**Designing a Two-Helix Interface Against a Haloglomus Redoxin Domain**

The target is a redoxin domain-containing protein from Haloglomus, and the sequence shown may be one domain of it. Redoxin domains belong to the thioredoxin-like family of folds.

Target sequence: MSHTEDTHELVGEPAPAIAAPNVGAGPDRFDFDALDDETDAVVLVLMRDYYCTKCQAQADRLADRYEAFRERGAEVVAVLPEPTDRARGWADVPYPLLADPEKAFAEGYDQPTKYGALGKLSDFAGRMPEAVVVDITDDPEIAYVHQGDGFGDRPSEAELLEVVDEVAA

The binder is a minibinder of 74 residues.

Starting design: DQAFIDRMRAHLDGILAFIRNAKREIGDINSPEYQMFKDDMRELILEIRLMFEDRGLSTKLVDEHEAAFERIAN

Backbone model:
Amino acid sequence: MSHTEDTHELVGEPAPAIAAPNVGAGPDRFDFDALDDETDAVVLVLMRDYYCTKCQAQADRLADRYEAFRERGAEVVAVLPEPTDRARGWADVPYPLLADPEKAFAEGYDQPTKYGALGKLSDFAGRMPEAVVVDITDDPEIAYVHQGDGFGDRPSEAELLEVVDEVAA
Amino acid sequence: DQAFIDRMRAHLDGILAFIRNAKREIGDINSPEYQMFKDDMRELILEIRLMFEDRGLSTKLVDEHEAAFERIAN
């Protein structure tokens, strides 16, 4: 399946440095430079929208495995392309949850859209999920991209942990 | 439950609006792109139905939207 490959044209490219308000755990503002010295990787999960129940389920599964990510030097960061008032309380997670109403993360990380021009007729139907692992041991660099080709086309938590293990090595 | 129902009604209403617009814009209703789009919208409706069922809520709202979706889409 074309979007389940862990090798992607963005892999090896500089990771866009995008700051955003955080309504989840941690400081009120997210930035790669604000992460502690123990963090070597960031798992960025770009969600579809406020209504996405599969996104909320993924956020919960990542929360269940959060300690495993932290043990490997990875932070988990979820991004919701919604204003702060919608993002606050969207999920109860132990990691950052970013409000990104201008869709800066979607643009910066080339979050996929589906259905071409038809997808632009709605705020929810065209945007697909994406997961990115960013290596921040030096200048931030994209180490992994999974761009979904459907509402449920997402990497498993185990797959993300394997990628993080490779970065931490 | 009422906040959840209101959110899901808005989602279902959005799906109906979307299929109306997509059908108007599509040049060939038999195209693989339109068929894939219909199937994906059916998946969303099914997911919403399962959430209502899991909460023990009446599925009447979902039933009505699903029927409207099928009338519009086909």

All structures here are computed models, and whether each edit helps or harms binding is likewise a computed prediction that no experiment has tested.

In the starting model, two binder helices lie against the target. Helix 1 places Arg7 and His11 on the target's Tyr51, and Ile15, Phe18, Ala22, Glu25 and Ile26 along a greasy patch that includes the target's Leu118 and Phe124. Helix 2 contributes charged contacts: Asp40 pairs with the target's Lys114, while Glu43 and Glu47 pair with its Lys54. Between them, Met36, Phe37, Met41 and Leu44 pack on the target, and Met51 reaches its Thr53. This design is the first baseline.

1. The first design combines threonine in place of Ile15, serine in place of Asp40 and lysine in place of Glu43. Together they are predicted to leave the binder's hold on the target looser than the baseline's, which stays. Ile15 packs on the target's Phe124, Asp40 pairs with Lys114 and bonds to Tyr115, and Glu43 pairs with Lys54. The new model is too uncertain to show replacement contacts. A likely reason is charge: the edits remove one acid facing a target lysine and reverse another.

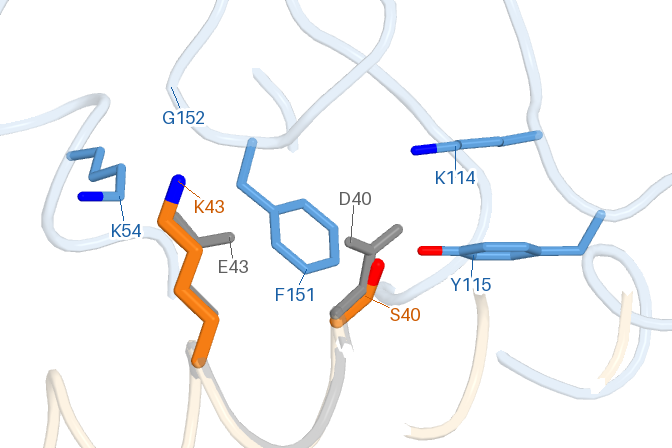
Close-up of serine in place of Asp40 and lysine in place of Glu43, with the old side chains gray, the new ones orange and the target's Lys54, Lys114, Tyr115, Phe151 and Gly152 blue. Throughout, dashed lines are the polar contacts of just the one model drawn; the text follows the consensus of the predictions, so the two can differ.

2. The next design has histidine in place of Glu25 and arginine in place of Glu43. If both are applied, binding is predicted to go down, and the baseline stays. Glu25, on helix 1, packs on the target's Leu118; Glu43, on helix 2, pairs with its Lys54. No reliable pose shows what the new residues touch. Arginine would probably repel Lys54, though the share owed to histidine cannot be separated.

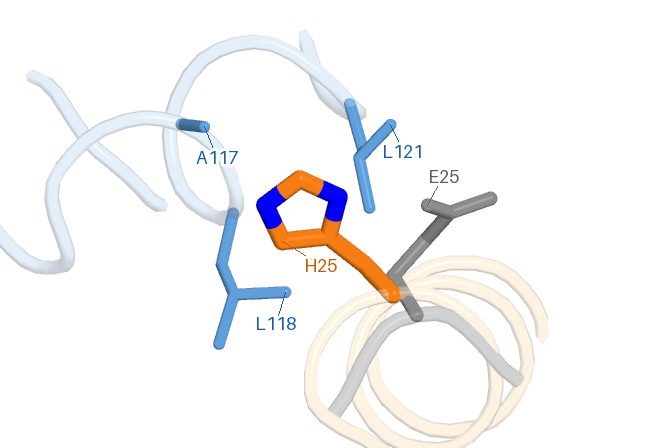
Close-up of histidine in place of Glu25, with the target's Ala117, Leu118 and Leu121.

3. This design places tyrosine at Phe18, phenylalanine at Asn21 and tryptophan at Leu44. In this variant, the bond with the target is predicted to be about as strong as in the baseline, which is kept. The pose shifts. Tyr18 bonds to the target's Asp49 but gives up Leu118, Phe21 adds packing on Lys120 and Phe124, and Trp44 gains Thr53 while leaving Phe124. Arg7 loses Tyr50 and Tyr51, whereas His11 gains a bond to the backbone of Tyr51. The larger aromatic side chains plausibly gain about as much contact as the shift costs.

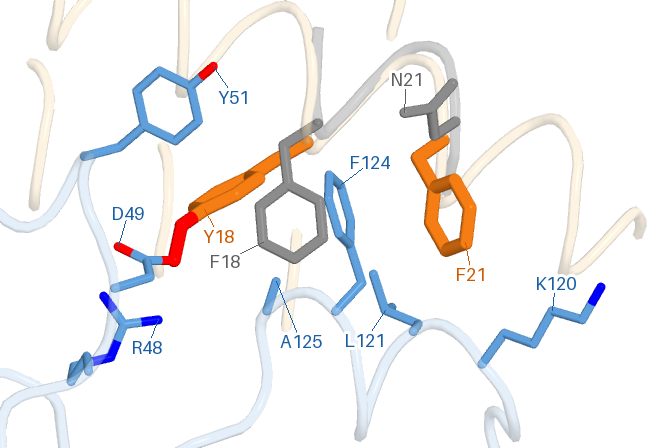
Close-up of tyrosine in place of Phe18 and phenylalanine in place of Asn21, with the target's Arg48, Asp49, Tyr51, Lys120, Leu121, Phe124 and Ala125.

4. Here lysine in place of Glu43 is tested alone. The prediction for this edit is poorer binding to the target, so the baseline remains. Glu43 forms a salt bridge with the target's Lys54 from helix 2. The variant has no dependable pose, but the likely reason is plain: a lysine facing a lysine replaces attraction with repulsion. As the only change, this edit carries the predicted loss by itself.

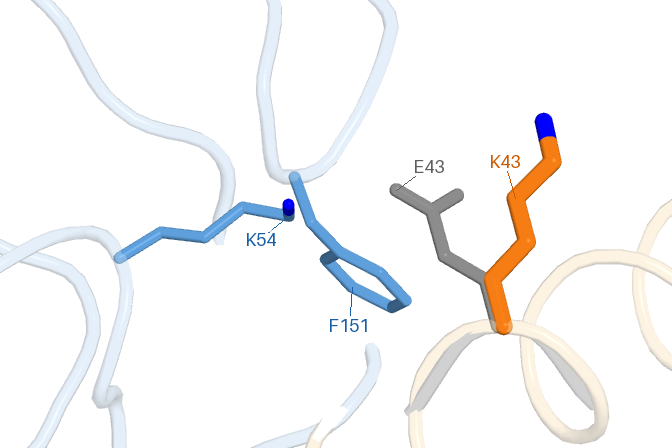
Close-up of lysine in place of Glu43, with the target's Lys54 and Phe151.

5. This design joins glutamine in place of His11, tyrosine in place of Asp40 and leucine in place of Glu43. Swap in all three and the binder is expected to end up weaker than the baseline, which stands. His11 packs on the target's Tyr51 and Phe124, while the two acids pair with Lys114 and Lys54. The new contacts cannot be read from the uncertain model. Neither tyrosine nor leucine carries a negative charge, so the loss of both salt bridges may explain the result.

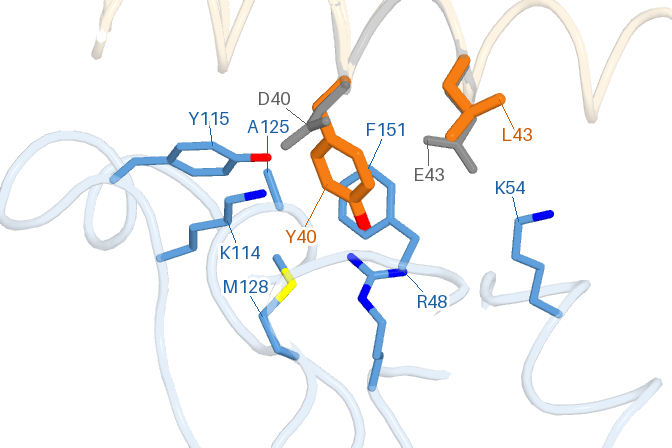
Close-up of tyrosine in place of Asp40 and leucine in place of Glu43, with the target's Arg48, Lys54, Lys114, Tyr115, Ala125, Met128 and Phe151.

6. A single edit follows: isoleucine in place of Met36. When it is applied, contact with the target is predicted to weaken, and the baseline does not change. Met36 opens the helix 2 contact surface by packing on the target's Lys114. Isoleucine is also nonpolar, but it is shorter and branched, so it may reach this lysine less well. With no trustworthy pose for the variant, that remains a tentative reading.

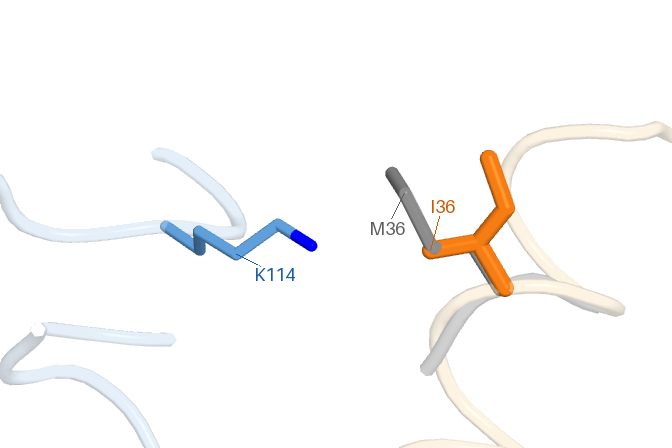
Close-up of isoleucine in place of Met36, with the target's Lys114.

7. Valine in place of Ile15, methionine in place of Glu25 and valine in place of Asp40 come together next. They are predicted to leave the hold on the target looser than before, and the baseline is retained. Ile15 packs on the target's Phe124, Glu25 on Leu118, and Asp40 holds Lys114 and Tyr115. The variant's own contacts are unclear. Valine at position 40 can neither pair with a lysine nor hydrogen-bond through its side chain, which probably matters, but the three effects are not isolated.

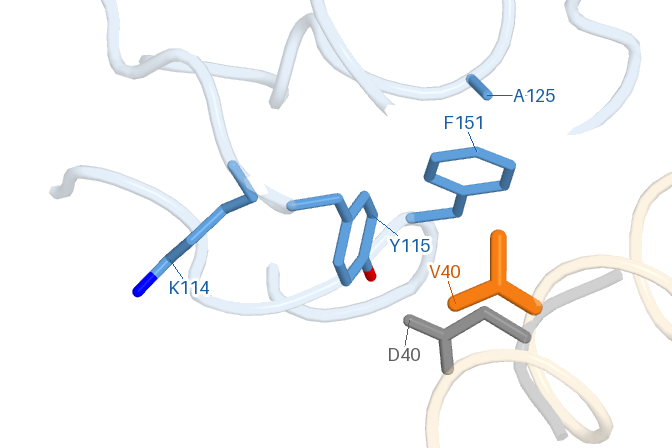
Close-up of valine in place of Asp40, with the target's Lys114, Tyr115, Ala125 and Phe151.

8. This design sets glutamate in place of Arg7, arginine in place of His11 and valine in place of Phe37. If the three are applied, binding is predicted to go up by a large margin, and the design becomes the new baseline. Glu7 keeps the target's Tyr51 and gains a salt bridge with Arg86. Arg11 keeps Tyr51 and Phe124 and adds a salt bridge with Asp49. Val37 still packs on Tyr115, and Phe4, Phe18 and Met36 each gain a tyrosine contact. The two new pairs of opposite charges are a likely source of the gain, although no variant separates the edits.

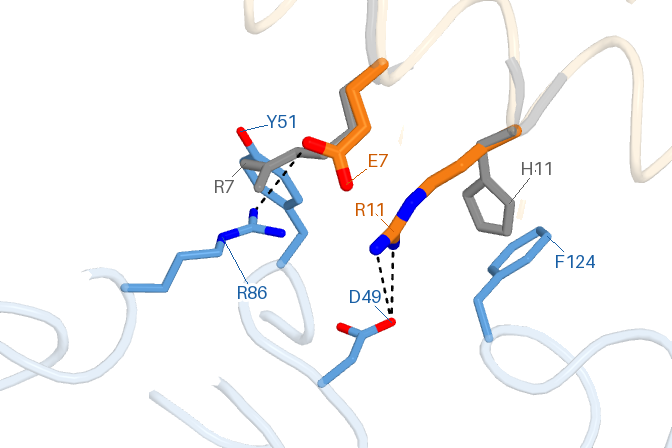
Close-up of arginine in place of His11 and glutamate in place of Arg7, with the target's Asp49, Tyr51, Arg86 and Phe124.

9. Lysine in place of Ile15, leucine in place of Met36 and phenylalanine in place of Leu44 are now made on that baseline. In this variant, the bond with the target is predicted to be far weaker, so the baseline holds. Ile15 packs on the target's Phe124, Met36 on Lys114 and Tyr115, and Leu44 on Phe124, Ala125 and Phe151. What replaces these contacts is not resolved. Putting a charged lysine where a greasy residue meets Phe124 is a plausible cause, but not an isolated one.

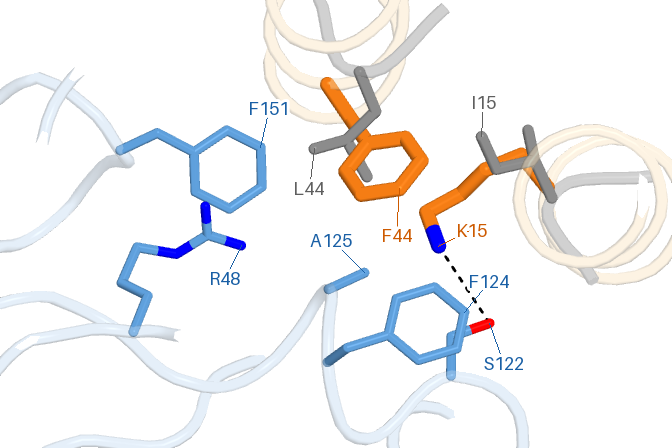
Close-up of phenylalanine in place of Leu44 and lysine in place of Ile15, with the target's Arg48, Ser122, Phe124, Ala125 and Phe151.

10. The next set is valine in place of Ile15, glutamine in place of Glu25 and phenylalanine in place of Met36. The prediction is poorer binding to the target, and the baseline stays. Val15 still packs on the target's Phe124, but Gln25 loses Leu118. Phe36 gives up side-chain packing on Lys114 and Tyr115 for a bond from its backbone to Tyr115, and Met41 also leaves Tyr115. The net loss of packing probably accounts for the decline.

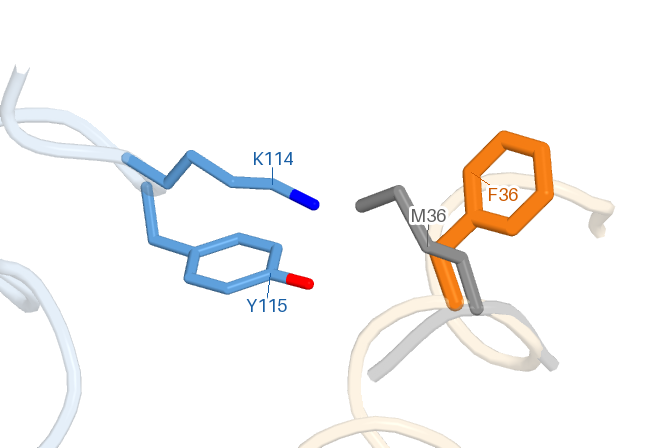
Close-up of phenylalanine in place of Met36, with the target's Lys114 and Tyr115.

11. This design pairs leucine in place of Glu25 with valine in place of Asp40. Swap them in and the binder is expected to be far weaker than the baseline, which is unchanged. Glu25 packs on the target's Leu118, while Asp40 forms a salt bridge with Lys114 and a hydrogen bond to Tyr115. The new pose is not reliable enough to interpret. Losing the negative charge opposite Lys114 is again a reasonable explanation, with the part played by leucine unknown.

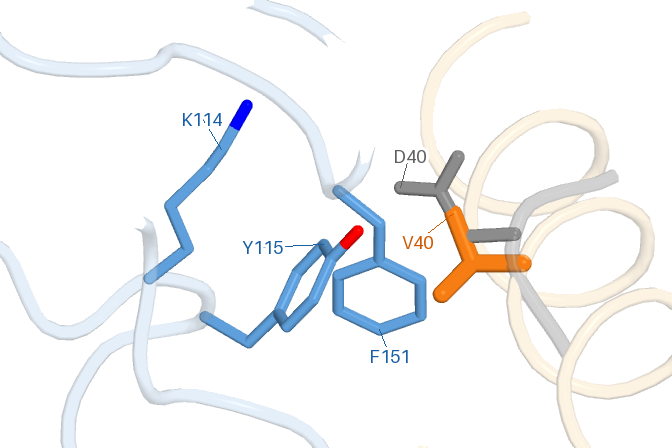
Close-up of valine in place of Asp40, with the target's Lys114, Tyr115 and Phe151.

12. Lysine in place of Phe4 and alanine in place of Gly14 are tried together on helix 1. When both are applied, contact with the target is predicted to strengthen, and this design becomes the baseline. Phe4 loses its packing on the target's Tyr51, and Lys4 sits near the like-charged Arg86. Ala14, where glycine had no steady contact, packs on Phe124. Glu47 and Met51 also gain Cys52 and Tyr50. The small nonpolar side chain of alanine may help against Phe124; the lysine's contacts offer no clear benefit.

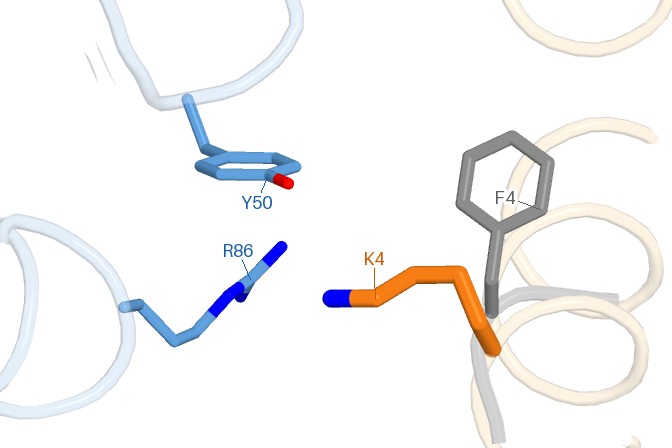
Close-up of lysine in place of Phe4, with the target's Tyr50 and Arg86.

13. Here glutamine replaces Arg11, lysine replaces Asp40 and arginine replaces Glu47. Together they are predicted to leave the hold on the target far looser, and the baseline is kept. The binder takes a different pose. Gln11 loses the target's Asp49 and rests on Ala117 and Leu121, Lys40 trades Lys114 and Tyr115 for Phe124, and Arg47 loses Cys52 and Thr53. The likely reason is that two salt bridges vanish, one of them through a reversal of charge.

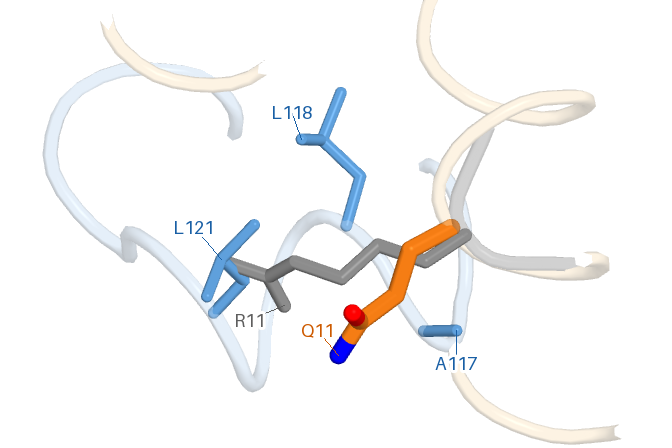
Close-up of glutamine in place of Arg11, with the target's Ala117, Leu118 and Leu121.

14. Arginine in place of Lys4 and serine in place of Ala22 form the next design. If they are applied, binding is predicted to go down, and the baseline persists. Arg4 has no steady contact, and Ser22 loses a marginal touch on the target's Leu118. Elsewhere, Ala14 leaves Phe124 and Phe18 leaves Ser122 and Ala125, while Asp40 and Glu43 gain hydrogen bonds. The lost greasy packing may outweigh those polar gains, but the contacts do not settle which edit is responsible.

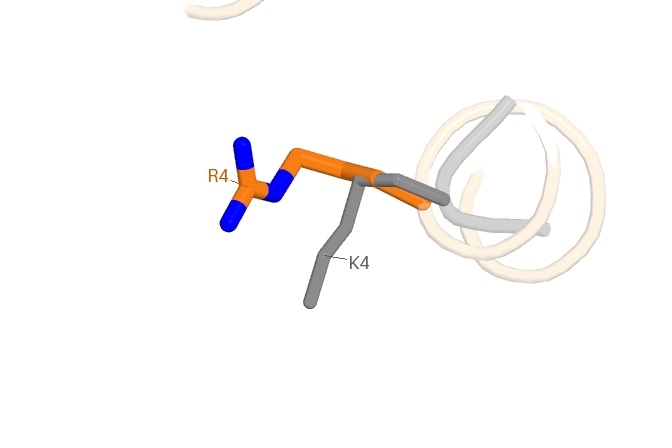
Close-up of arginine in place of Lys4, with no target residue near enough to be drawn.

15. This design carries methionine in place of Phe18, leucine in place of Met41 and tryptophan in place of Met51. In this variant, the bond with the target is predicted to be weaker than in the baseline, which remains. Met18 keeps the target's Leu118 and Ala125 but loses Tyr115 and Ser122. Leu41 loses Tyr115 and Ala125, and Trp51 keeps Tyr51 but not Tyr50. Reduced packing at all three positions is the probable cause.

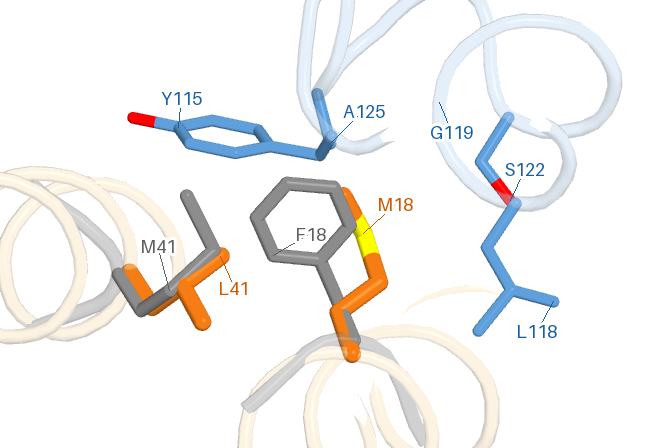
Close-up of methionine in place of Phe18 and leucine in place of Met41, with the target's Tyr115, Leu118, Gly119, Ser122 and Ala125.

16. The last design makes one edit, asparagine in place of Met51. The prediction is better binding to the target, and the design becomes the baseline. Met51 packs on the target's Tyr50 and Tyr51; Asn51 keeps Tyr51 and adds a side-chain hydrogen bond to its backbone. Lys4 now packs on Tyr50, and Glu47 pairs with Arg48, while Met41 loses its contacts and Glu43 its salt bridge with Lys54. A polar side chain that can hydrogen-bond to exposed backbone plausibly explains the gain.

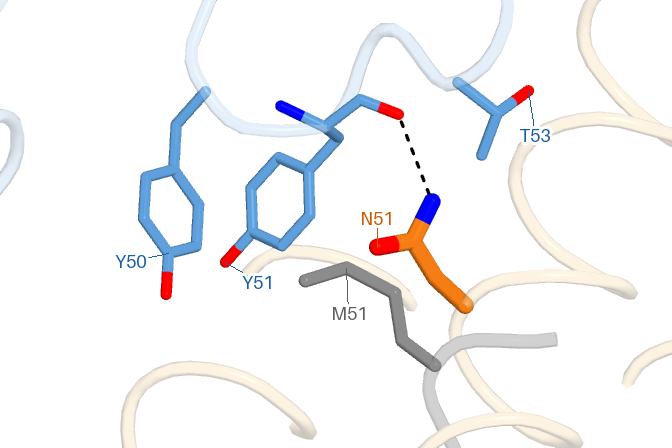
Close-up of asparagine in place of Met51, with the target's Tyr50, Tyr51 and Thr53.

The overall best is this last design, predicted to bind far better than the starting one.

Final design: DQAKIDEMRARLDAILAFIRNAKREIGDINSPEYQMVKDDMRELILEIRLNFEDRGLSTKLVDEHEAAFERIAN

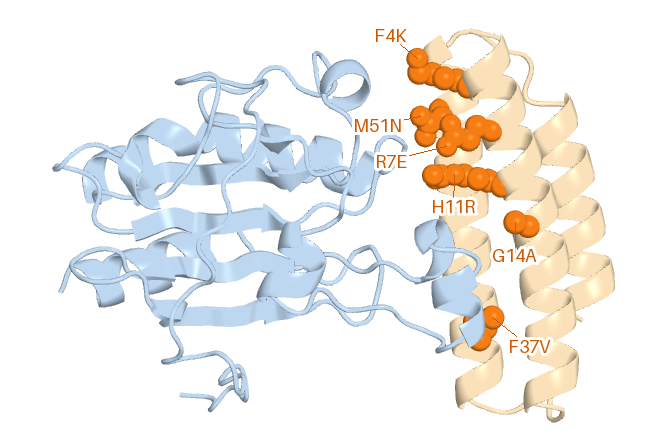
The whole final complex, with the target pale blue, the binder pale orange and the side chains that differ from the start shown as orange spheres.

The predictions favor a binder that matches this target's charges around a greasy center. On helix 1, position 7 suits an acid facing the target's Arg86, and position 11 a base facing Asp49, though both arrived in one combined edit. Positions 14, 15 and 18 call for nonpolar side chains against Phe124, Leu118 and their neighbors: alanine, isoleucine and phenylalanine serve in the best design, and lysine at 15 appears only in a much weaker combination. Glu25 is best left alone, since every set that replaces it is predicted to lose, but its own share is never isolated.

On helix 2, Asp40 looks central, holding Lys114 and Tyr115; every combination that replaces it is predicted to bind worse. Position 43 favors glutamate over lysine, as the single edit shows, even though its salt bridge is absent from the final model. Glu47 now pairs with Arg48, and arginine there belongs to a much weaker set. Methionine is preferred to isoleucine at 36, and asparagine to methionine at 51. The main things to avoid are positive charge facing Lys54 or Lys114 and edits that strip packing from the greasy center.